# A minibinder loop against a DUF1579 protein

The target was a DUF1579 domain-containing protein from Actinomycetota, possibly one domain of a longer chain.

Target sequence: MTTNPALQPLEFLVGDWEMDLFNAEFLPDPETRVRGSATFAWVEQGAALVMRQGDNATWIIGRDDSADDFHVLYSDDRGVSRVYRMTFDGHRWTLQRNTAEFSQRFEATIGTEGTTIEGRWEKSFDAGENWQHDFNINYTKTTP

Starting binder, 64 residues: MFEKILKAYRDKTHGEALPISYKEFEEIVEEKKEEIETEEELEEFLEENLGEGFARFLMKFVRR

Every structure and every effect on binding described here came from computation, not experiment.

The helical binder laid a loop across the target's strands and neighbouring loops. Where its first helix ran into this loop, Y9 through T13 made polar contacts with the target's R78, R82 and E101. Further along, H14, E16 and A17 gathered around target F135, and P19 met target F26. Binder Y22 rested against target R78, while F57 and F61 of the fourth helix lay on target F125. Each variant carried one change and was compared with the current lead, initially the starting design.

## The loop and the end of the first helix

The first change, H14→P, replaced a histidine lying against the target's W121 and F135. With proline introduced, binding was predicted to weaken, and the variant could not be placed reliably on the target. Losing the imidazole or constraining the backbone may have been responsible.

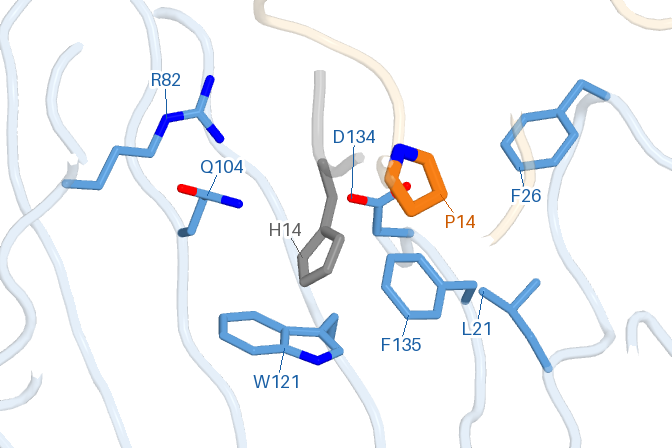
H14→P near target W121 and F135, with the old side chain gray, the new one orange and target residues blue. Here and below, any dashes link polar atoms that lie close in one sampled model; the text follows the consensus of the predictions, so the two can differ.

P19→A altered the proline resting on target F26. The predicted affinity came out behind the current lead, again without a dependable pose. Proline both stiffens a loop and fits well against aromatic rings, and either property may have been missed.

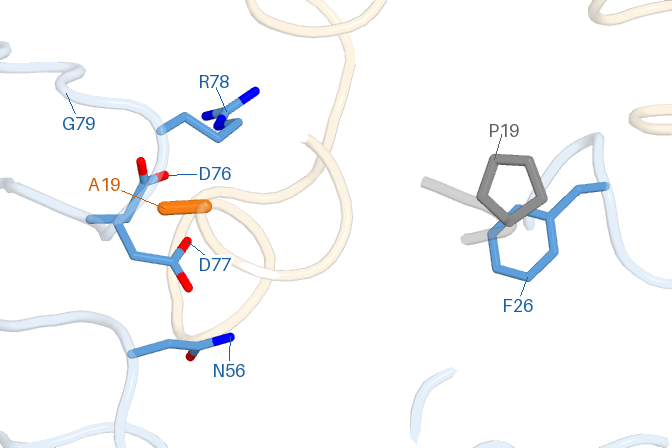
P19→A near target F26 and R78, with the variant laid onto the earlier design's pose.

K12→H replaced a lysine salt-bridged to target E101. Carrying it, the binder was expected to bind like the current lead, which was retained. The pose shifted, H12 met target F102 and F125, and H14 reached target L21 and Q53. These gains perhaps offset the loss of the salt bridge and of backbone hydrogen bonds to target R78 and R82.

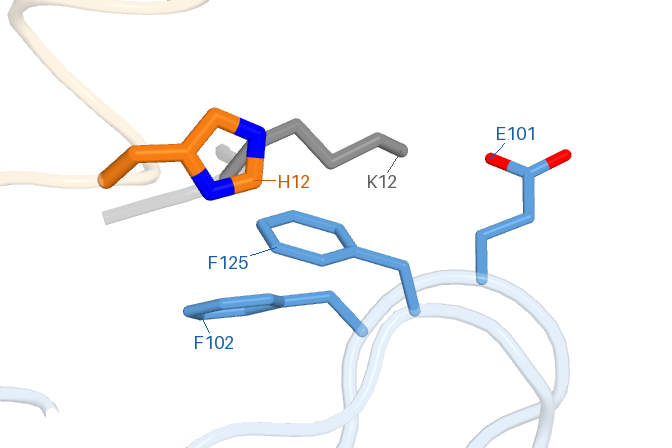
K12→H beside target E101, F102 and F125.

R10→K changed a residue that touched target V80 and bonded through its backbone to target R78 and R82. It had essentially no effect on predicted binding and was not kept. Lysine preserved those contacts and added others with R78, while binder D11 lost its backbone bond to R82. Either long, basic side chain apparently served.

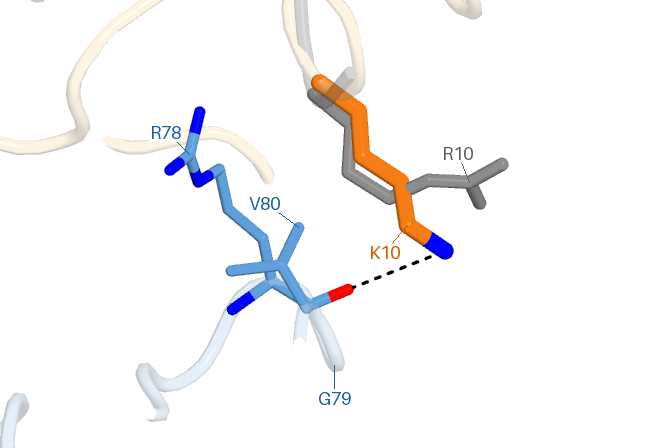
R10→K beside target R78, G79 and V80.

E16→Q exchanged a glutamate that hydrogen-bonded to target Q53 and lay against both Q53 and F135. The change seemed to help binding in the model, and this variant became the current lead. Glutamine stayed against both residues but lost the hydrogen bond. Its neutral amide was plausibly easier than a carboxylate to shelter beside a largely nonpolar surface.

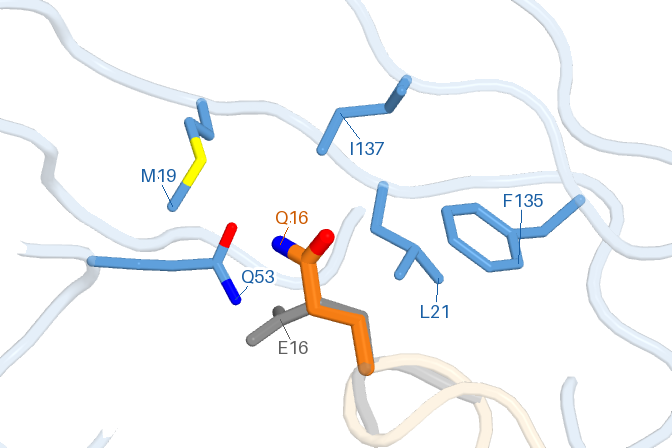
E16→Q among target M19, Q53, F135 and I137.

## The surface around target F26, F102 and F125

F54→H altered a fourth-helix residue with no consistent target contact. With histidine there, binding was predicted to weaken. In a shifted pose, H54 touched target F26 and hydrogen-bonded to its backbone, but the K12 salt bridge and backbone bonds from Y9 and R10 disappeared. The new contacts apparently did not repay these losses, and phenylalanine may also have supported the binder's own fold.

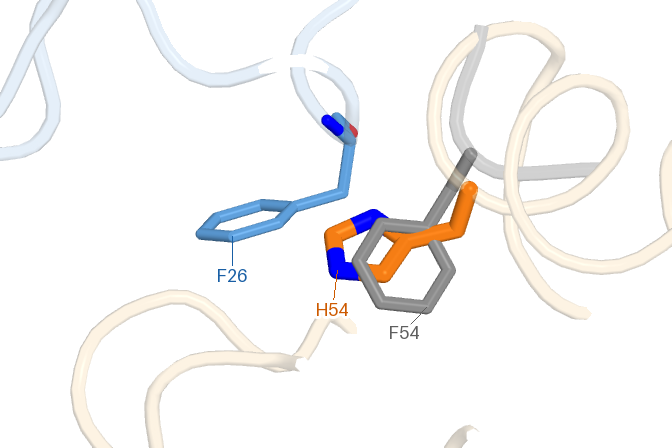
F54→H beside target F26, with the old binder laid onto the new pose.

K12→Y returned to the lysine paired with target E101. Its predicted affinity came out ahead, making it the current lead, with Q16 retained. Tyrosine lay against target F102 and F125 and hydrogen-bonded to E101, probably satisfying both the aromatic and the polar parts of this site. The pose shifted too. Some backbone bonds to target R78 and R82 gave way, while binder D11 formed a salt bridge with R82, T13 reached target F26 and H14 reached target L21.

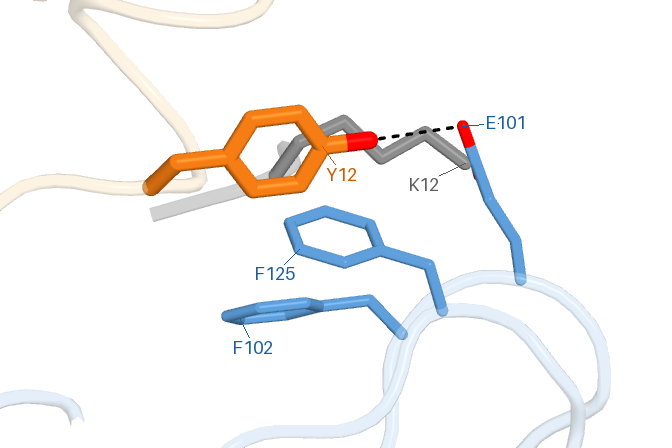
K12→Y beside target E101, F102 and F125.

Y12→E replaced that tyrosine, with its hydrogen bond and aromatic contacts. Carrying glutamate, the binder was predicted to bind far worse than the current lead. E12 only grazed target F26, F102 and F125, and binder R56 lost a hydrogen bond to the backbone of target L27. A carboxylate was probably ill suited to sitting among phenylalanines and beside the like charge of E101.

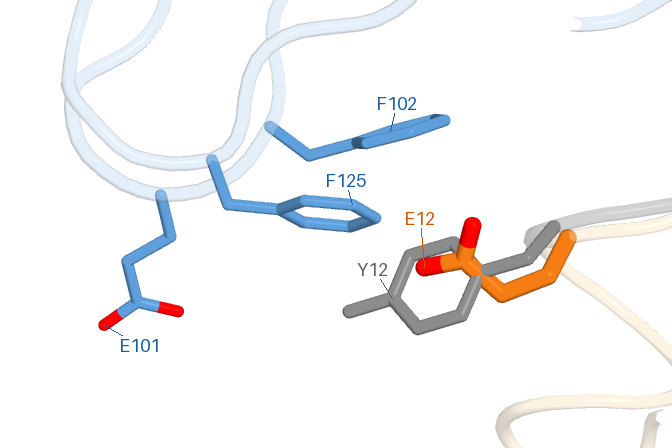
Y12→E beside target E101, F102 and F125.

## The strand face and its bordering loops

L18→Q changed a leucine resting against target R78. It weakened predicted binding. Glutamine still touched R78, while binder R10 moved from R78 toward target V80. Leucine may have better suited the hydrocarbon stem of the arginine, though the contacts offered little explanation.

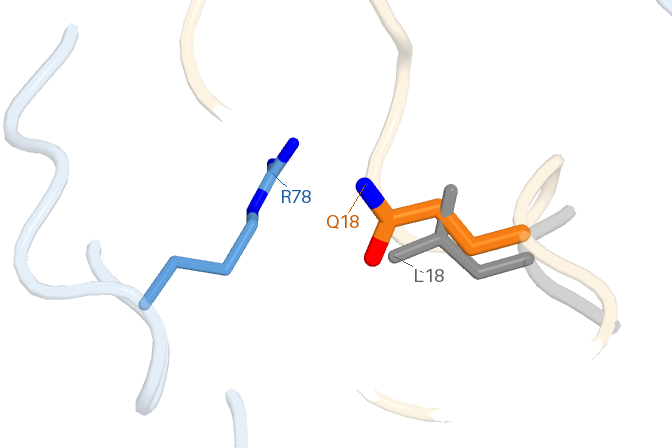
L18→Q beside target R78, with the old binder laid onto the new pose.

Q16→H replaced a glutamine that, in this pose, only brushed target M19 and V34. The change seemed to hurt binding in the model. Yet histidine settled against target M19, L21 and V34 and hydrogen-bonded to the V34 backbone. These added contacts did not explain the decline.

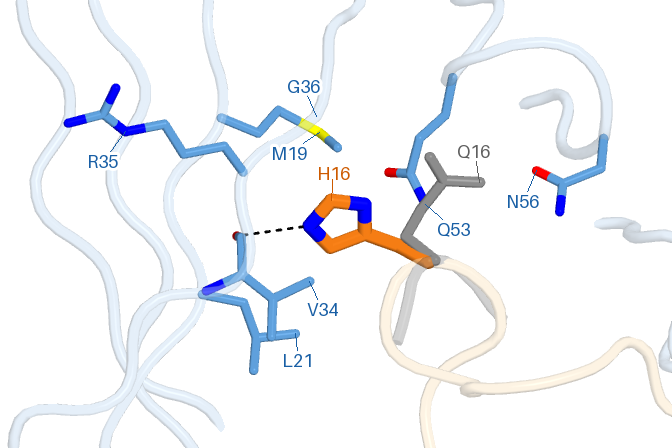
Q16→H among target M19, L21, V34 and Q53.

Y12→M again replaced the tyrosine engaging target E101, F102 and F125. With methionine introduced, binding was predicted to weaken sharply. M12 reached both phenylalanines but made no hydrogen bond to E101. Histidine had also reached them without a gain over lysine, so contact alone seemed insufficient. Tyrosine's broad ring and hydroxyl together were the likely advantage.

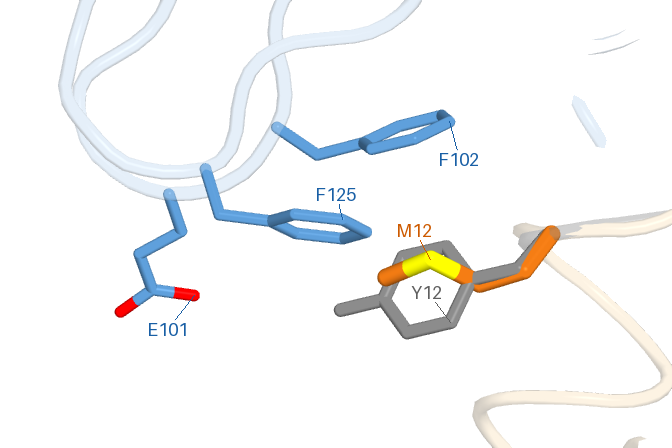
Y12→M beside target E101, F102 and F125.

A17→W enlarged an alanine now lying against target F26 and V34. The predicted affinity came out behind the current lead. Tryptophan reached target M19, L21 and V34 but left F26, as did binder T13, and the bond from R56 to target L27 was lost. Its bulk probably disturbed the fit against the F26 loop.

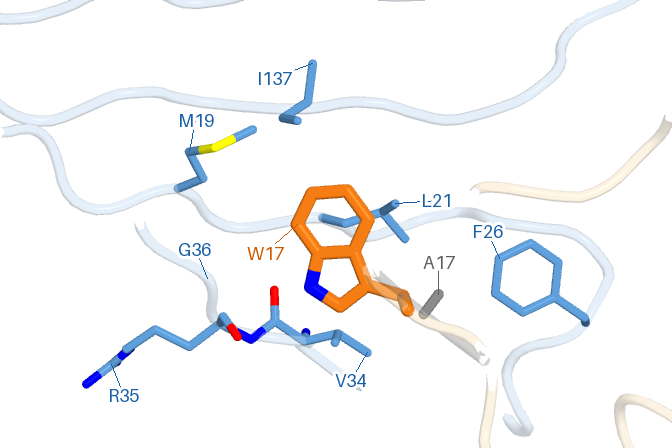
A17→W among target M19, L21, F26 and V34.

F57→Q changed a fourth-helix phenylalanine that now lay on target E25 and F26. Carrying it, the binder was expected to bind worse than the current lead. Glutamine kept only E25, and binder T13, F54 and R56 lost contacts with target F26 or L27. The aromatic ring had plausibly helped hold this whole cluster in place.

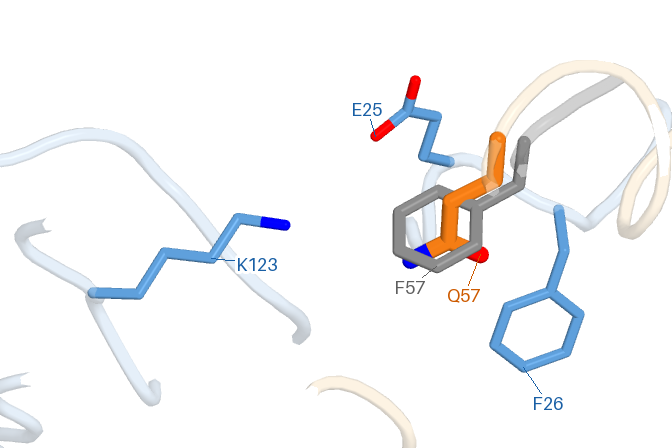
F57→Q beside target E25, F26 and K123.

A17→P revisited the alanine against target F26 and V34. It weakened predicted binding. Proline merely skimmed target V34 and R35. Although binder H14 gained contact with F26, the same T13, F54 and R56 contacts disappeared. Together with the tryptophan result, this suggested a snug position that accepted neither bulk nor a constrained backbone.

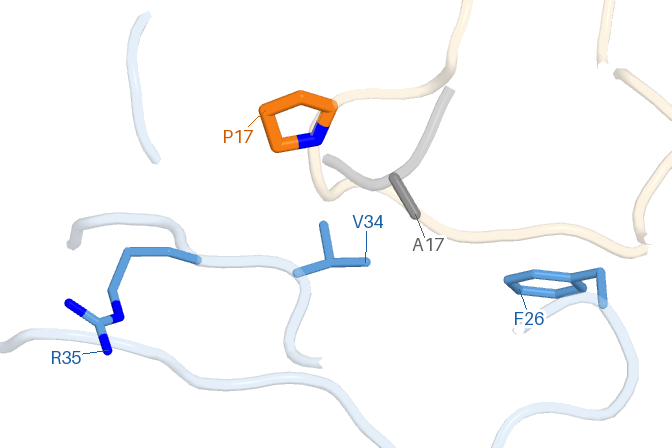
A17→P beside target F26, V34 and R35.

G15→P replaced a glycine in only glancing contact with target R78. The change seemed to help binding in the model, and it joined Y12 and Q16 in the current lead. The proline ring rested against target D76. Besides adding surface, it may have steadied the loop in its bound shape, a benefit that evidently depended on position, given the results at 14 and 17.

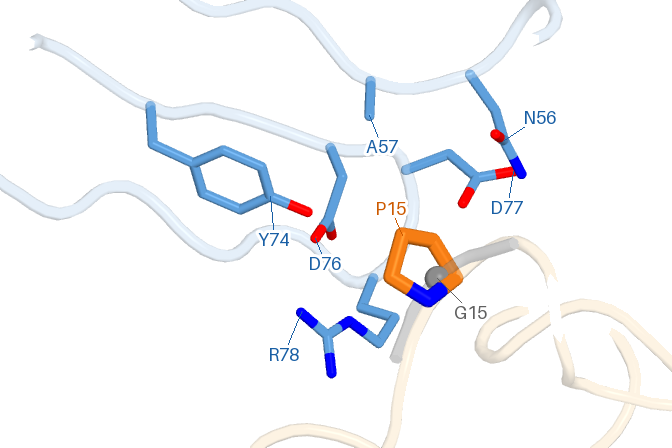
G15→P near target N56, D76 and R78.

## Contacts at target R82, F135 and F125

D11→Y exchanged an aspartate that held target R82 through a salt bridge and a backbone hydrogen bond. With tyrosine there, predicted binding stayed about the same, and the change was not adopted. Y11 kept the backbone bond and lay on target V80, while binder R10 gained a hydrogen bond to the backbone of target R78. These additions may have balanced the missing salt bridge.

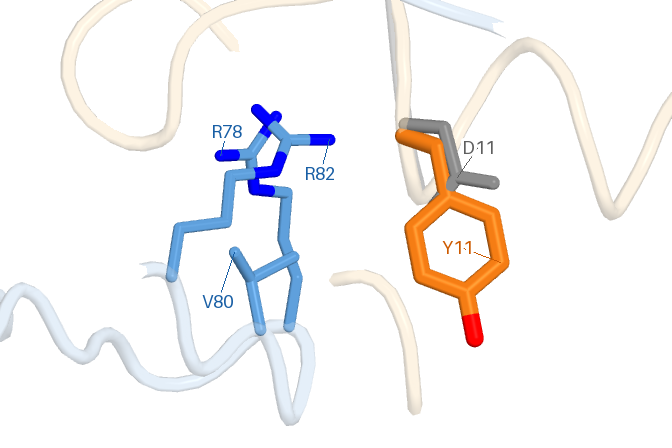
D11→Y beside target R78, V80 and R82.

H14→S shortened a histidine that now touched target L21 and F135 and hydrogen-bonded to target Q53. The predicted affinity came out even, so histidine stayed. Serine touched target F26 and F135. Binder P15 gained contacts with target N56 and R78, while Q16 lost its bond to the Q53 backbone. The imidazole thus appeared dispensable in this pose, hinting that proline's earlier cost had come from its backbone constraint.

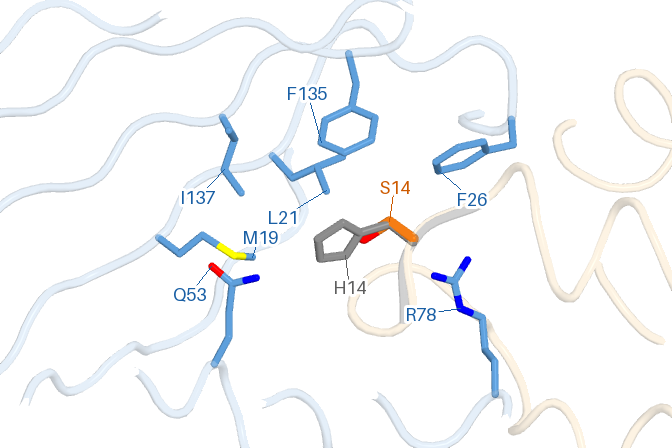
H14→S among target L21, F26, Q53 and F135.

F61→Y added a hydroxyl to the ring lying on target F125. Carrying it, the binder was predicted to bind like the current lead, which was kept. Y61 only lightly met target K123 and F125, and the P15 backbone gained a hydrogen bond to target N56. Close contact at position 61 seemed to matter little.

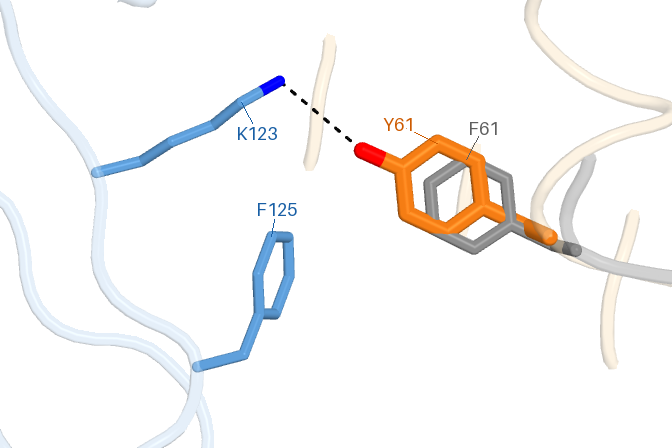
F61→Y beside target K123 and F125.

## What the target wants from a binder

The best design combined K12→Y, G15→P and E16→Q. It was predicted to bind far better than the starting design, with a confidently modelled interface.

Final binder: MFEKILKAYRDYTHPQALPISYKEFEEIVEEKKEEIETEEELEEFLEENLGEGFARFLMKFVRR

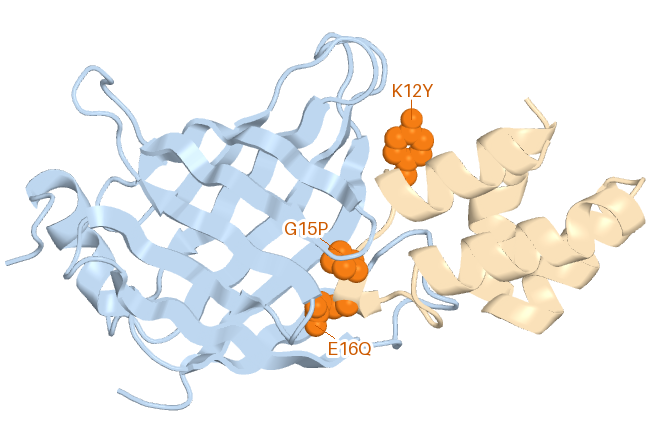
The whole final complex, with the target pale blue, the binder pale orange and side chains that differ from the start shown as orange spheres.

The predictions favored a loop anchored by tyrosine at binder position 12, against target F102 and F125. Its hydrogen bond to target E101 was absent from the final model, so the ring contact was the more consistent feature. They also favored proline at 15 against target D76, and glutamine at 16, which ended up hydrogen-bonded to target N56 and the Q53 backbone.

Around target F26, the preferred residues were a small alanine at 17 and phenylalanines at 54 and 57. Leucine at 18 suited target R78, and proline was preferred to alanine at 19. Binder R10, D11 and T13 held the target's R78 and R82, largely through backbone hydrogen bonds. Positions 10, 11, 14 and 61 each tolerated an alternative without a predicted gain.

The predictions argued most strongly against glutamate or methionine at 12. They also disfavored proline at 14 or 17, tryptophan at 17, glutamate or histidine at 16, and the polar replacements tried at 18, 54 and 57. Several unfavorable changes loosened the binder's hold on target F26 and L27, which suggested that a new contact was worth little if it disturbed that loop.